The target was the bacterial nucleoside diphosphate kinase regulator.

Target sequence: MEHRDIYITEFDLNRLSELLEVGLTFRSSRSESEHLDGLKEELDRAHIVLPKDIPPDAITMNSRVRLSDISKAEKLVYTLVFPRDADAATGRISVLAPVGTAILGCRVGDIIEWPVPAGTRRLKIEEVLYQPEAAGDYHL

Starting nanobody sequence: EVQLVESGGGLVQPGRSLTLSCAASGFTVGTYTLGWYRQAPGKQRELVAARDGDLVNYADSVKGRFTISRDNAKNSIYLQMNSLRPEDTALYYCAAQGFLELHPYWGQGTQVTVSS

Backbone model:
Amino acid sequence: MEHRDIYITEFDLNRLSELLEVGLTFRSSRSESEHLDGLKEELDRAHIVLPKDIPPDAITMNSRVRLSDISKAEKLVYTLVFPRDADAATGRISVLAPVGTAILGCRVGDIIEWPVPAGTRRLKIEEVLYQPEAAGDYHL
Amino acid sequence: EVQLVESGGGLVQPGRSLTLSCAASGFTVGTYTLGWYRQAPGKQRELVAARDGDLVNYADSVKGRFTISRDNAKNSIYLQMNSLRPEDTALYYCAAQGFLELHPYWGQGTQVTVSS
């Protein structure tokens, strides 16, 4: 469920589109297909911009972000990564994980919601601690 | 390694109470979406109760009778089942899903049989 426009760079779009094409071609489980469909829907509605034009407070691939869990009053720090780079122990979340898909392209101040078995979970985007584009790291 | 081990199932008479326990290892229960599911013979697995922080959800058929809880010190999840009915007979599974994970972890299940 989407509630705001999101921003994605052309560079990220190209890499995420390749991820989707490979994943959808090698359909494995119903659960994996549903995650890929969710990402595809996000990309289809995104505002696509050049890397230099991305708002500096937007969450891009390889961005490090601070989130607050409104229902738990906790702050969480994650890096949004491609699935190959995911590592729960270091806070590197896959863009295919539910929270990863939900925050991609969102901006500071956005509140994102998604369903979980216990209800609707809400996170606020507090701060982008590192955005590759803003740091001039256009290769990331 | 994440493991979930259920216990506390058994044969009970209608109207009685039972407490299911789920011992967790490899993660901290307080940071996960926690759930109890059940599957009766010939039926699909269904959600019974779920908890994520302050969020709590119950299936309509168990509202007011069942309570999900957690004990962070024991890293455990519980299901208090009151006023049990024959239709509550099922294999009960504990489930947990972390914020970063694509799929929940499942226990192997504990049988609850409500019968005269």

All structures and binding outcomes here were computed, not measured.

## Step 1: T33V/L100F

Binder Thr33 in CDR1 rested against target Pro117, and Leu100 in CDR3 against target Tyr78, Ala88 and Ile93. Predicted binding was essentially unchanged, so the parent sequence stayed. Val33 met target Val116 instead, while Phe100 kept leucine's partners and added Gly91, apparently an even exchange of nonpolar contacts.

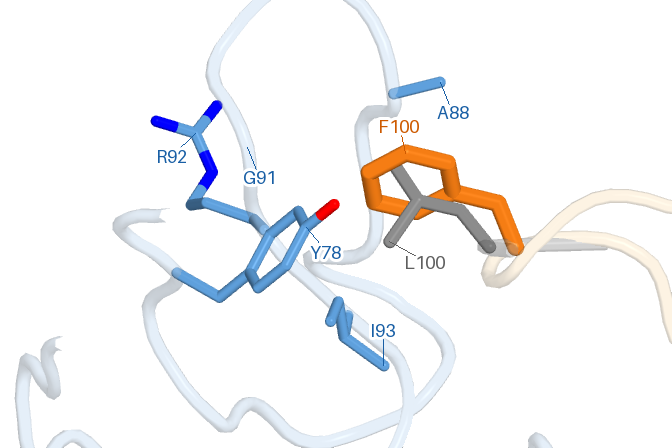
L100F beside target Tyr78, Ala88 and Ile93, with the old side chain gray, the new one orange and target residues blue. Only one of the repeated predictions is pictured each time, with dashes for its possible hydrogen bonds; the text counts only contacts that most of the models share.

## Step 2: T31Y/R51Y

Binder Thr31 in CDR1 had no stable partner, and Arg51 in CDR2 grazed target Ala118. The variant scored below the parent sequence. It could not be placed reliably, so contacts did not explain the loss.

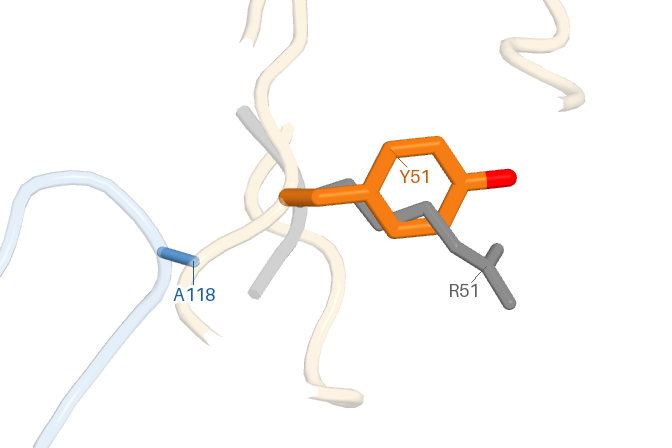
R51Y near target Ala118, overlaid on the parent pose.

## Step 3: G53D/L55I

In CDR2, Gly53 brushed target Lys72, and Leu55 lay against target Ala118 and Gly119. Predicted affinity decreased. No dependable pose emerged; losing glycine's flexibility or branching nearer the backbone may have strained the loop.

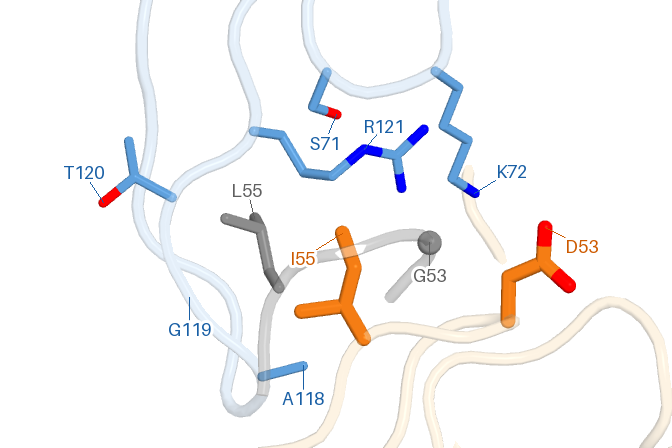
G53D/L55I near target Lys72, Ala118 and Gly119.

## Step 4: T33V/N57I

Binder Thr33 touched target Pro117, while Asn57 in CDR2 hydrogen-bonded to that proline's backbone and contacted neighboring Ala118. Predicted binding was reduced. The pose was uncertain, but isoleucine's inability to form asparagine's side-chain hydrogen bond was a plausible cause.

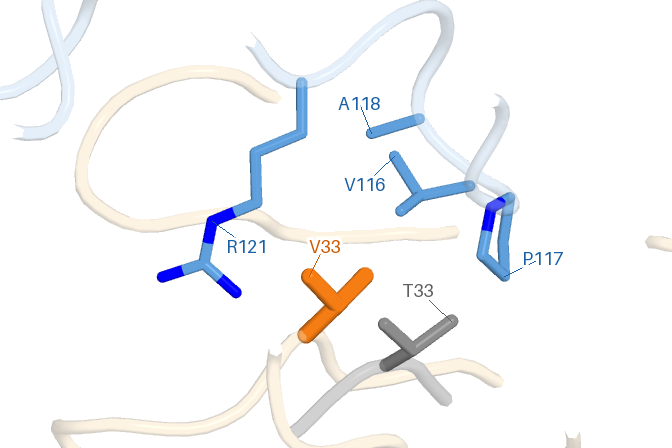
T33V beside target Val116 and Pro117.

## Step 5: G30R/F99Y

Gly30 in CDR1 barely reached target Lys72. Phe99 in CDR3 sat among target Leu76, Tyr78, Val99, Trp114, Arg121 and Leu123. Predicted affinity increased greatly, and this variant became the parent sequence.

Arg30 formed a salt bridge with target Glu74. Tyr99 hydrogen-bonded to target Asp69 and Lys72 while still contacting Leu76, Val99 and Arg121. Hydrogen bonds also appeared from binder Thr31's backbone to target Lys72 and from binder Thr33 to target Arg121. Tyrosine probably suited a nonpolar pocket with a charged rim, though its share could not be separated from arginine's.

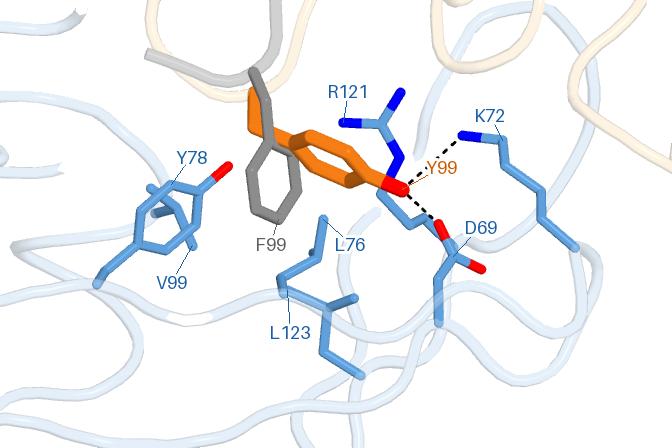
F99Y among target Asp69, Lys72, Leu76 and Arg121.

## Step 6: R51A/D54T

Binder Arg51 and Asp54, both in CDR2, only skimmed target Ala118 and Ser71, respectively. The pair scored above the parent sequence and was carried forward. Ala51 remained peripheral, while Thr54 hydrogen-bonded to the target Ser71 backbone through both its backbone and its side chain. Binder Tyr99 also gained a backbone hydrogen bond with target Val99. Better anchoring of both loops may have contributed.

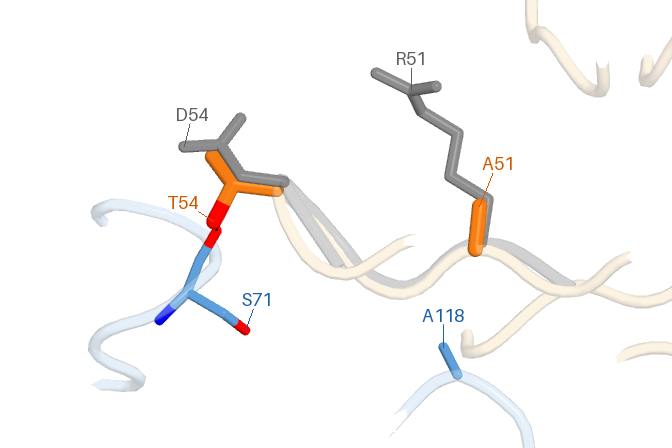
R51A/D54T with target Ser71 and Ala118.

## Step 7: R30S/L100P

Binder Arg30 paired with target Glu74, and binder Leu100 now lay against target Ile93 and Ala97. The changes were predicted to weaken binding sharply. Ser30 had no steady partner, and although Pro100 made a backbone hydrogen bond to target Arg121, the pose shifted and binder Thr54 released target Ser71. Both the missing charge and proline's rigidity could have mattered.

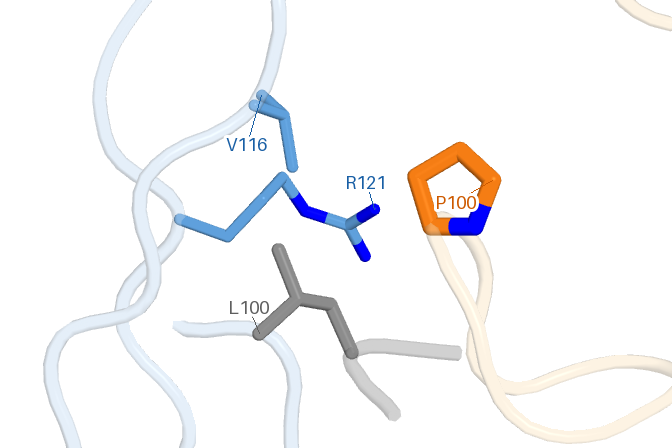
L100P near target Val116 and Arg121, with the parent binder overlaid on the new pose.

## Step 8: R30K/Y99F

Binder Arg30 bridged to target Glu74, while binder Tyr99 hydrogen-bonded to target Asp69 and Lys72. Predicted affinity was much lower. Lys30 kept the charge but found no lasting contact, and Phe99 packed widely, including against target Trp114, without tyrosine's hydrogen bonds. Nonpolar contact apparently could not replace the lost polar links.

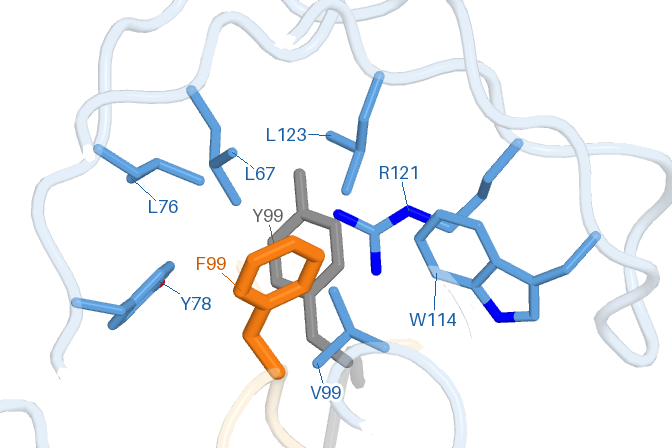
Y99F among target Leu76, Tyr78, Trp114 and Leu123.

## Step 9: L55F/Y99R

Binder Leu55 covered target Ser71 and Ala118 through Thr120, and binder Tyr99 filled the pocket by target Leu76 and Arg121. The variant scored far below the parent sequence and had no reliable pose. Arginine may have been repelled by target Lys72 and Arg121, or phenylalanine may have crowded CDR2.

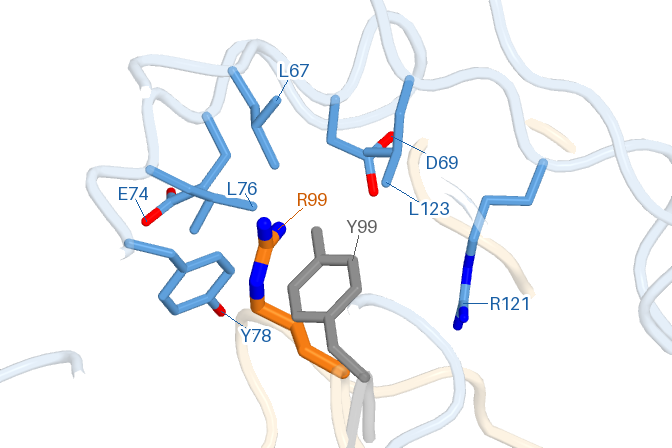
Y99R near target Asp69, Leu76 and Arg121, overlaid on the parent pose.

## Step 10: R30P/T54P

The binder held target Glu74 through Arg30 and the target Ser71 backbone through Thr54. Predicted binding was reduced. Pro30 made a backbone hydrogen bond to target Lys72 but no salt bridge, and Pro54 merely leaned on Ser71. Proline's lack of a charge or a hydrogen-bond donor probably mattered.

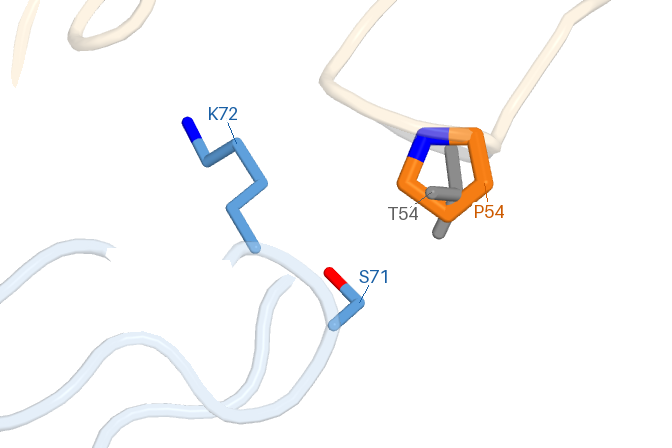
T54P beside target Ser71 and Lys72.

## Step 11: Y99I/E101R

In CDR3, Tyr99 bonded to target Asp69 and Lys72, whereas Glu101 hardly met target Pro98. Predicted affinity decreased steeply. No trustworthy pose was found. Losing tyrosine's ring and hydroxyl was a likely cause, though the charge reversal could also have contributed.

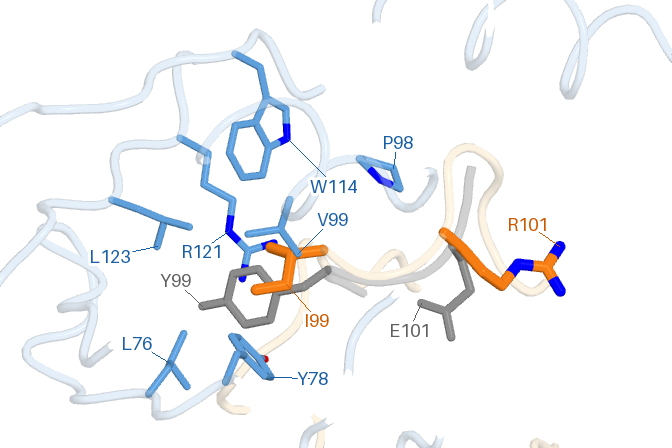
Y99I/E101R with target Leu76, Pro98 and Arg121.

## Step 12: A51R/H103D

Binder Ala51 grazed target Ala118, and His103 in CDR3 hydrogen-bonded to Ser31 in a target helix. Predicted binding improved, making this the parent sequence. The restored Arg51 still only grazed Ala118, Asp103 kept the Ser31 bond, and binder Thr33 gained contact with target Val116 and Pro117. Aspartate may have accepted serine's hydrogen bond more readily, but the contacts did not settle the cause.

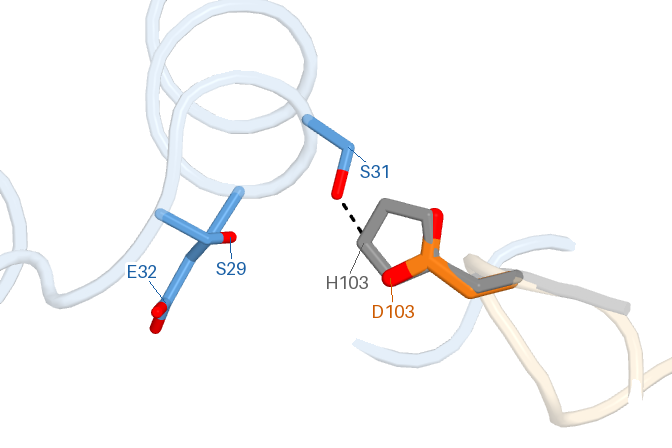
H103D near target Ser29, Ser31 and Glu32.

## Step 13: T31Y/A50F

Binder Thr31 rested on target Glu74, and Ala50 in CDR2 on target Pro117 and Ala118. Predicted binding was greatly reduced. The complex could not be modelled confidently; aromatic rings may have been too bulky at one or both sites.

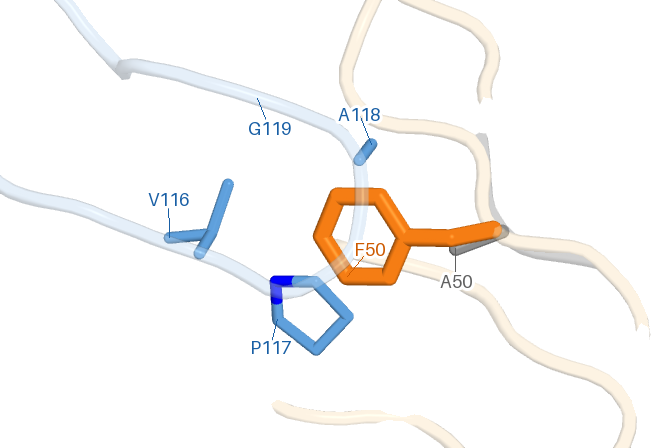
A50F by target Pro117 and Ala118, overlaid on the parent pose.

## Step 14: R30N/L100I

Binder Arg30 was paired with target Glu74, and binder Leu100 contacted target Ile93 and Ala97. Predicted affinity was lower. Ile100 kept both partners, while Asn30 only brushed target Lys72, which suggested that the lost salt bridge mattered.

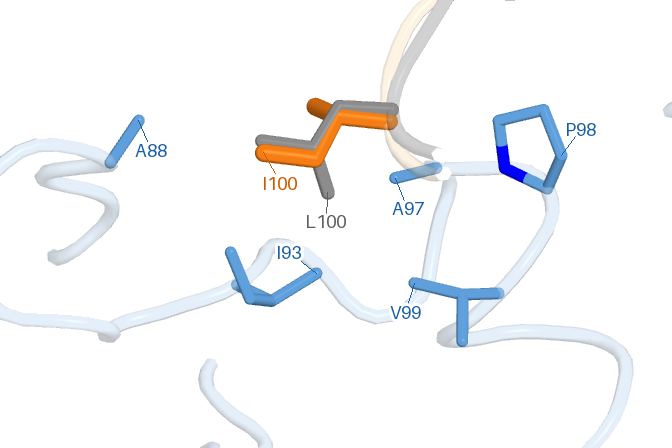
L100I beside target Ile93 and Ala97.

## Step 15: T31N/L55N

Binder Thr31 touched target Glu74, while binder Leu55 spanned target Ser71 and Ala118 through Thr120. This pair scored far below the parent sequence. Asn31 made a backbone hydrogen bond to target Lys72, but Asn55 retained only Ala118, and binder Thr54 lost its bonds to Ser71. Leucine's nonpolar bulk may have helped seat CDR2 between the two target loops.

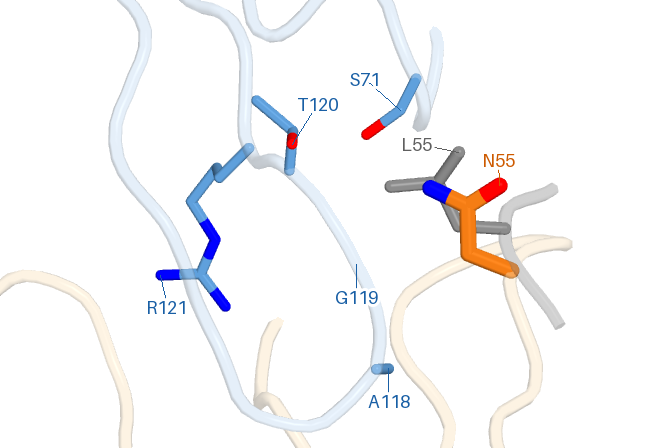
L55N near target Ser71, Ala118 and Thr120.

## Step 16: G53W/N57I

Binder Gly53 lightly touched target Ser71 and Lys72, and binder Asn57 bonded to the target Pro117 backbone. The changes were predicted to weaken binding severely. Without a dependable pose, crowding by tryptophan and loss of asparagine's hydrogen bond remained only plausible explanations.

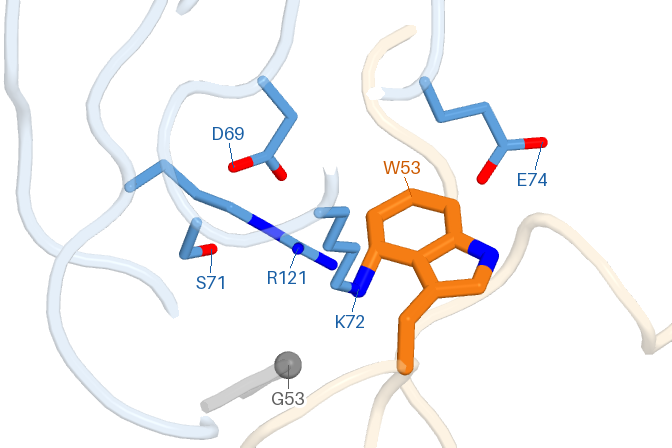
G53W near target Asp69, Ser71 and Lys72.

## Step 17: T54Q/L55H

Binder Thr54 bonded to target Ser71, and binder Leu55 lay between that serine and the target's Ala118 loop. Predicted affinity decreased. Gln54 had no stable contact, and His55 only skimmed Ser71 and Ala118, suggesting that CDR2 had loosened.

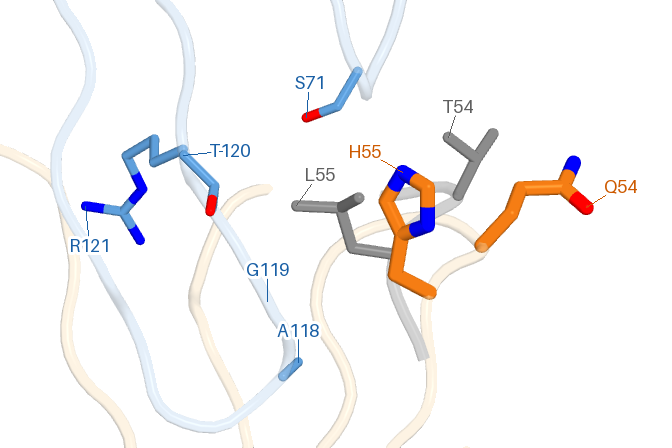
T54Q/L55H with target Ser71, Ala118 and Gly119.

## The resulting design

The best design came from step 12. It differed from the start by G30R/D54T/F99Y/H103D, and its predicted affinity was far higher, with a confidently modelled interface.

Final sequence: EVQLVESGGGLVQPGRSLTLSCAASGFTVRTYTLGWYRQAPGKQRELVAARDGTLVNYADSVKGRFTISRDNAKNSIYLQMNSLRPEDTALYYCAAQGYLELDPYWGQGTQVTVSS

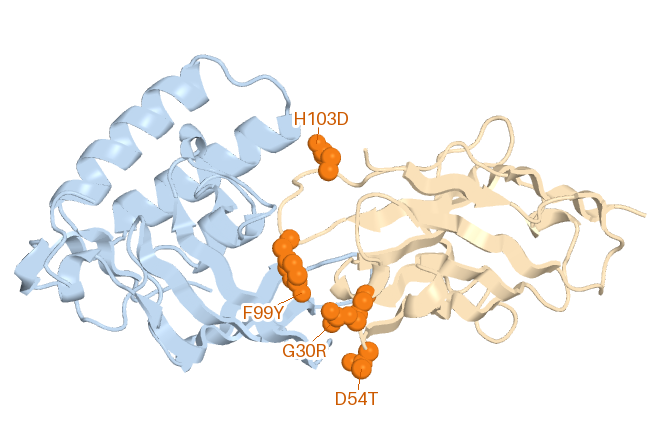
The whole final complex, with the target pale blue, the binder pale orange and side chains differing from the start as orange spheres.

## What the predictions favored

The predictions favored tyrosine at binder position 99, with its ring against target Leu76 and Val99 and its hydroxyl reaching Asp69 and Lys72. They also favored arginine at position 30, the only residue tried there that formed a salt bridge with target Glu74. In CDR2, the preferred set was Thr54 bonding to the target Ser71 backbone, nonpolar Leu55 spanning two target loops, and Asn57 bonding to the target Pro117 backbone.

Binder Asp52, never varied, paired with target Lys72 and Arg121. Binder Leu100 supplied nonpolar contact with target Ile93 and Ala97, and binder Asp103 an acceptor for target Ser31.

Because changes came in pairs, preferences at single positions remained inferences. Within that limit, the predictions argued against bulky replacements for binder Thr31, Ala50 or Gly53, proline at positions 54 or 100, polar residues at 55, and even conservative replacement of the Arg30 and Tyr99 pair.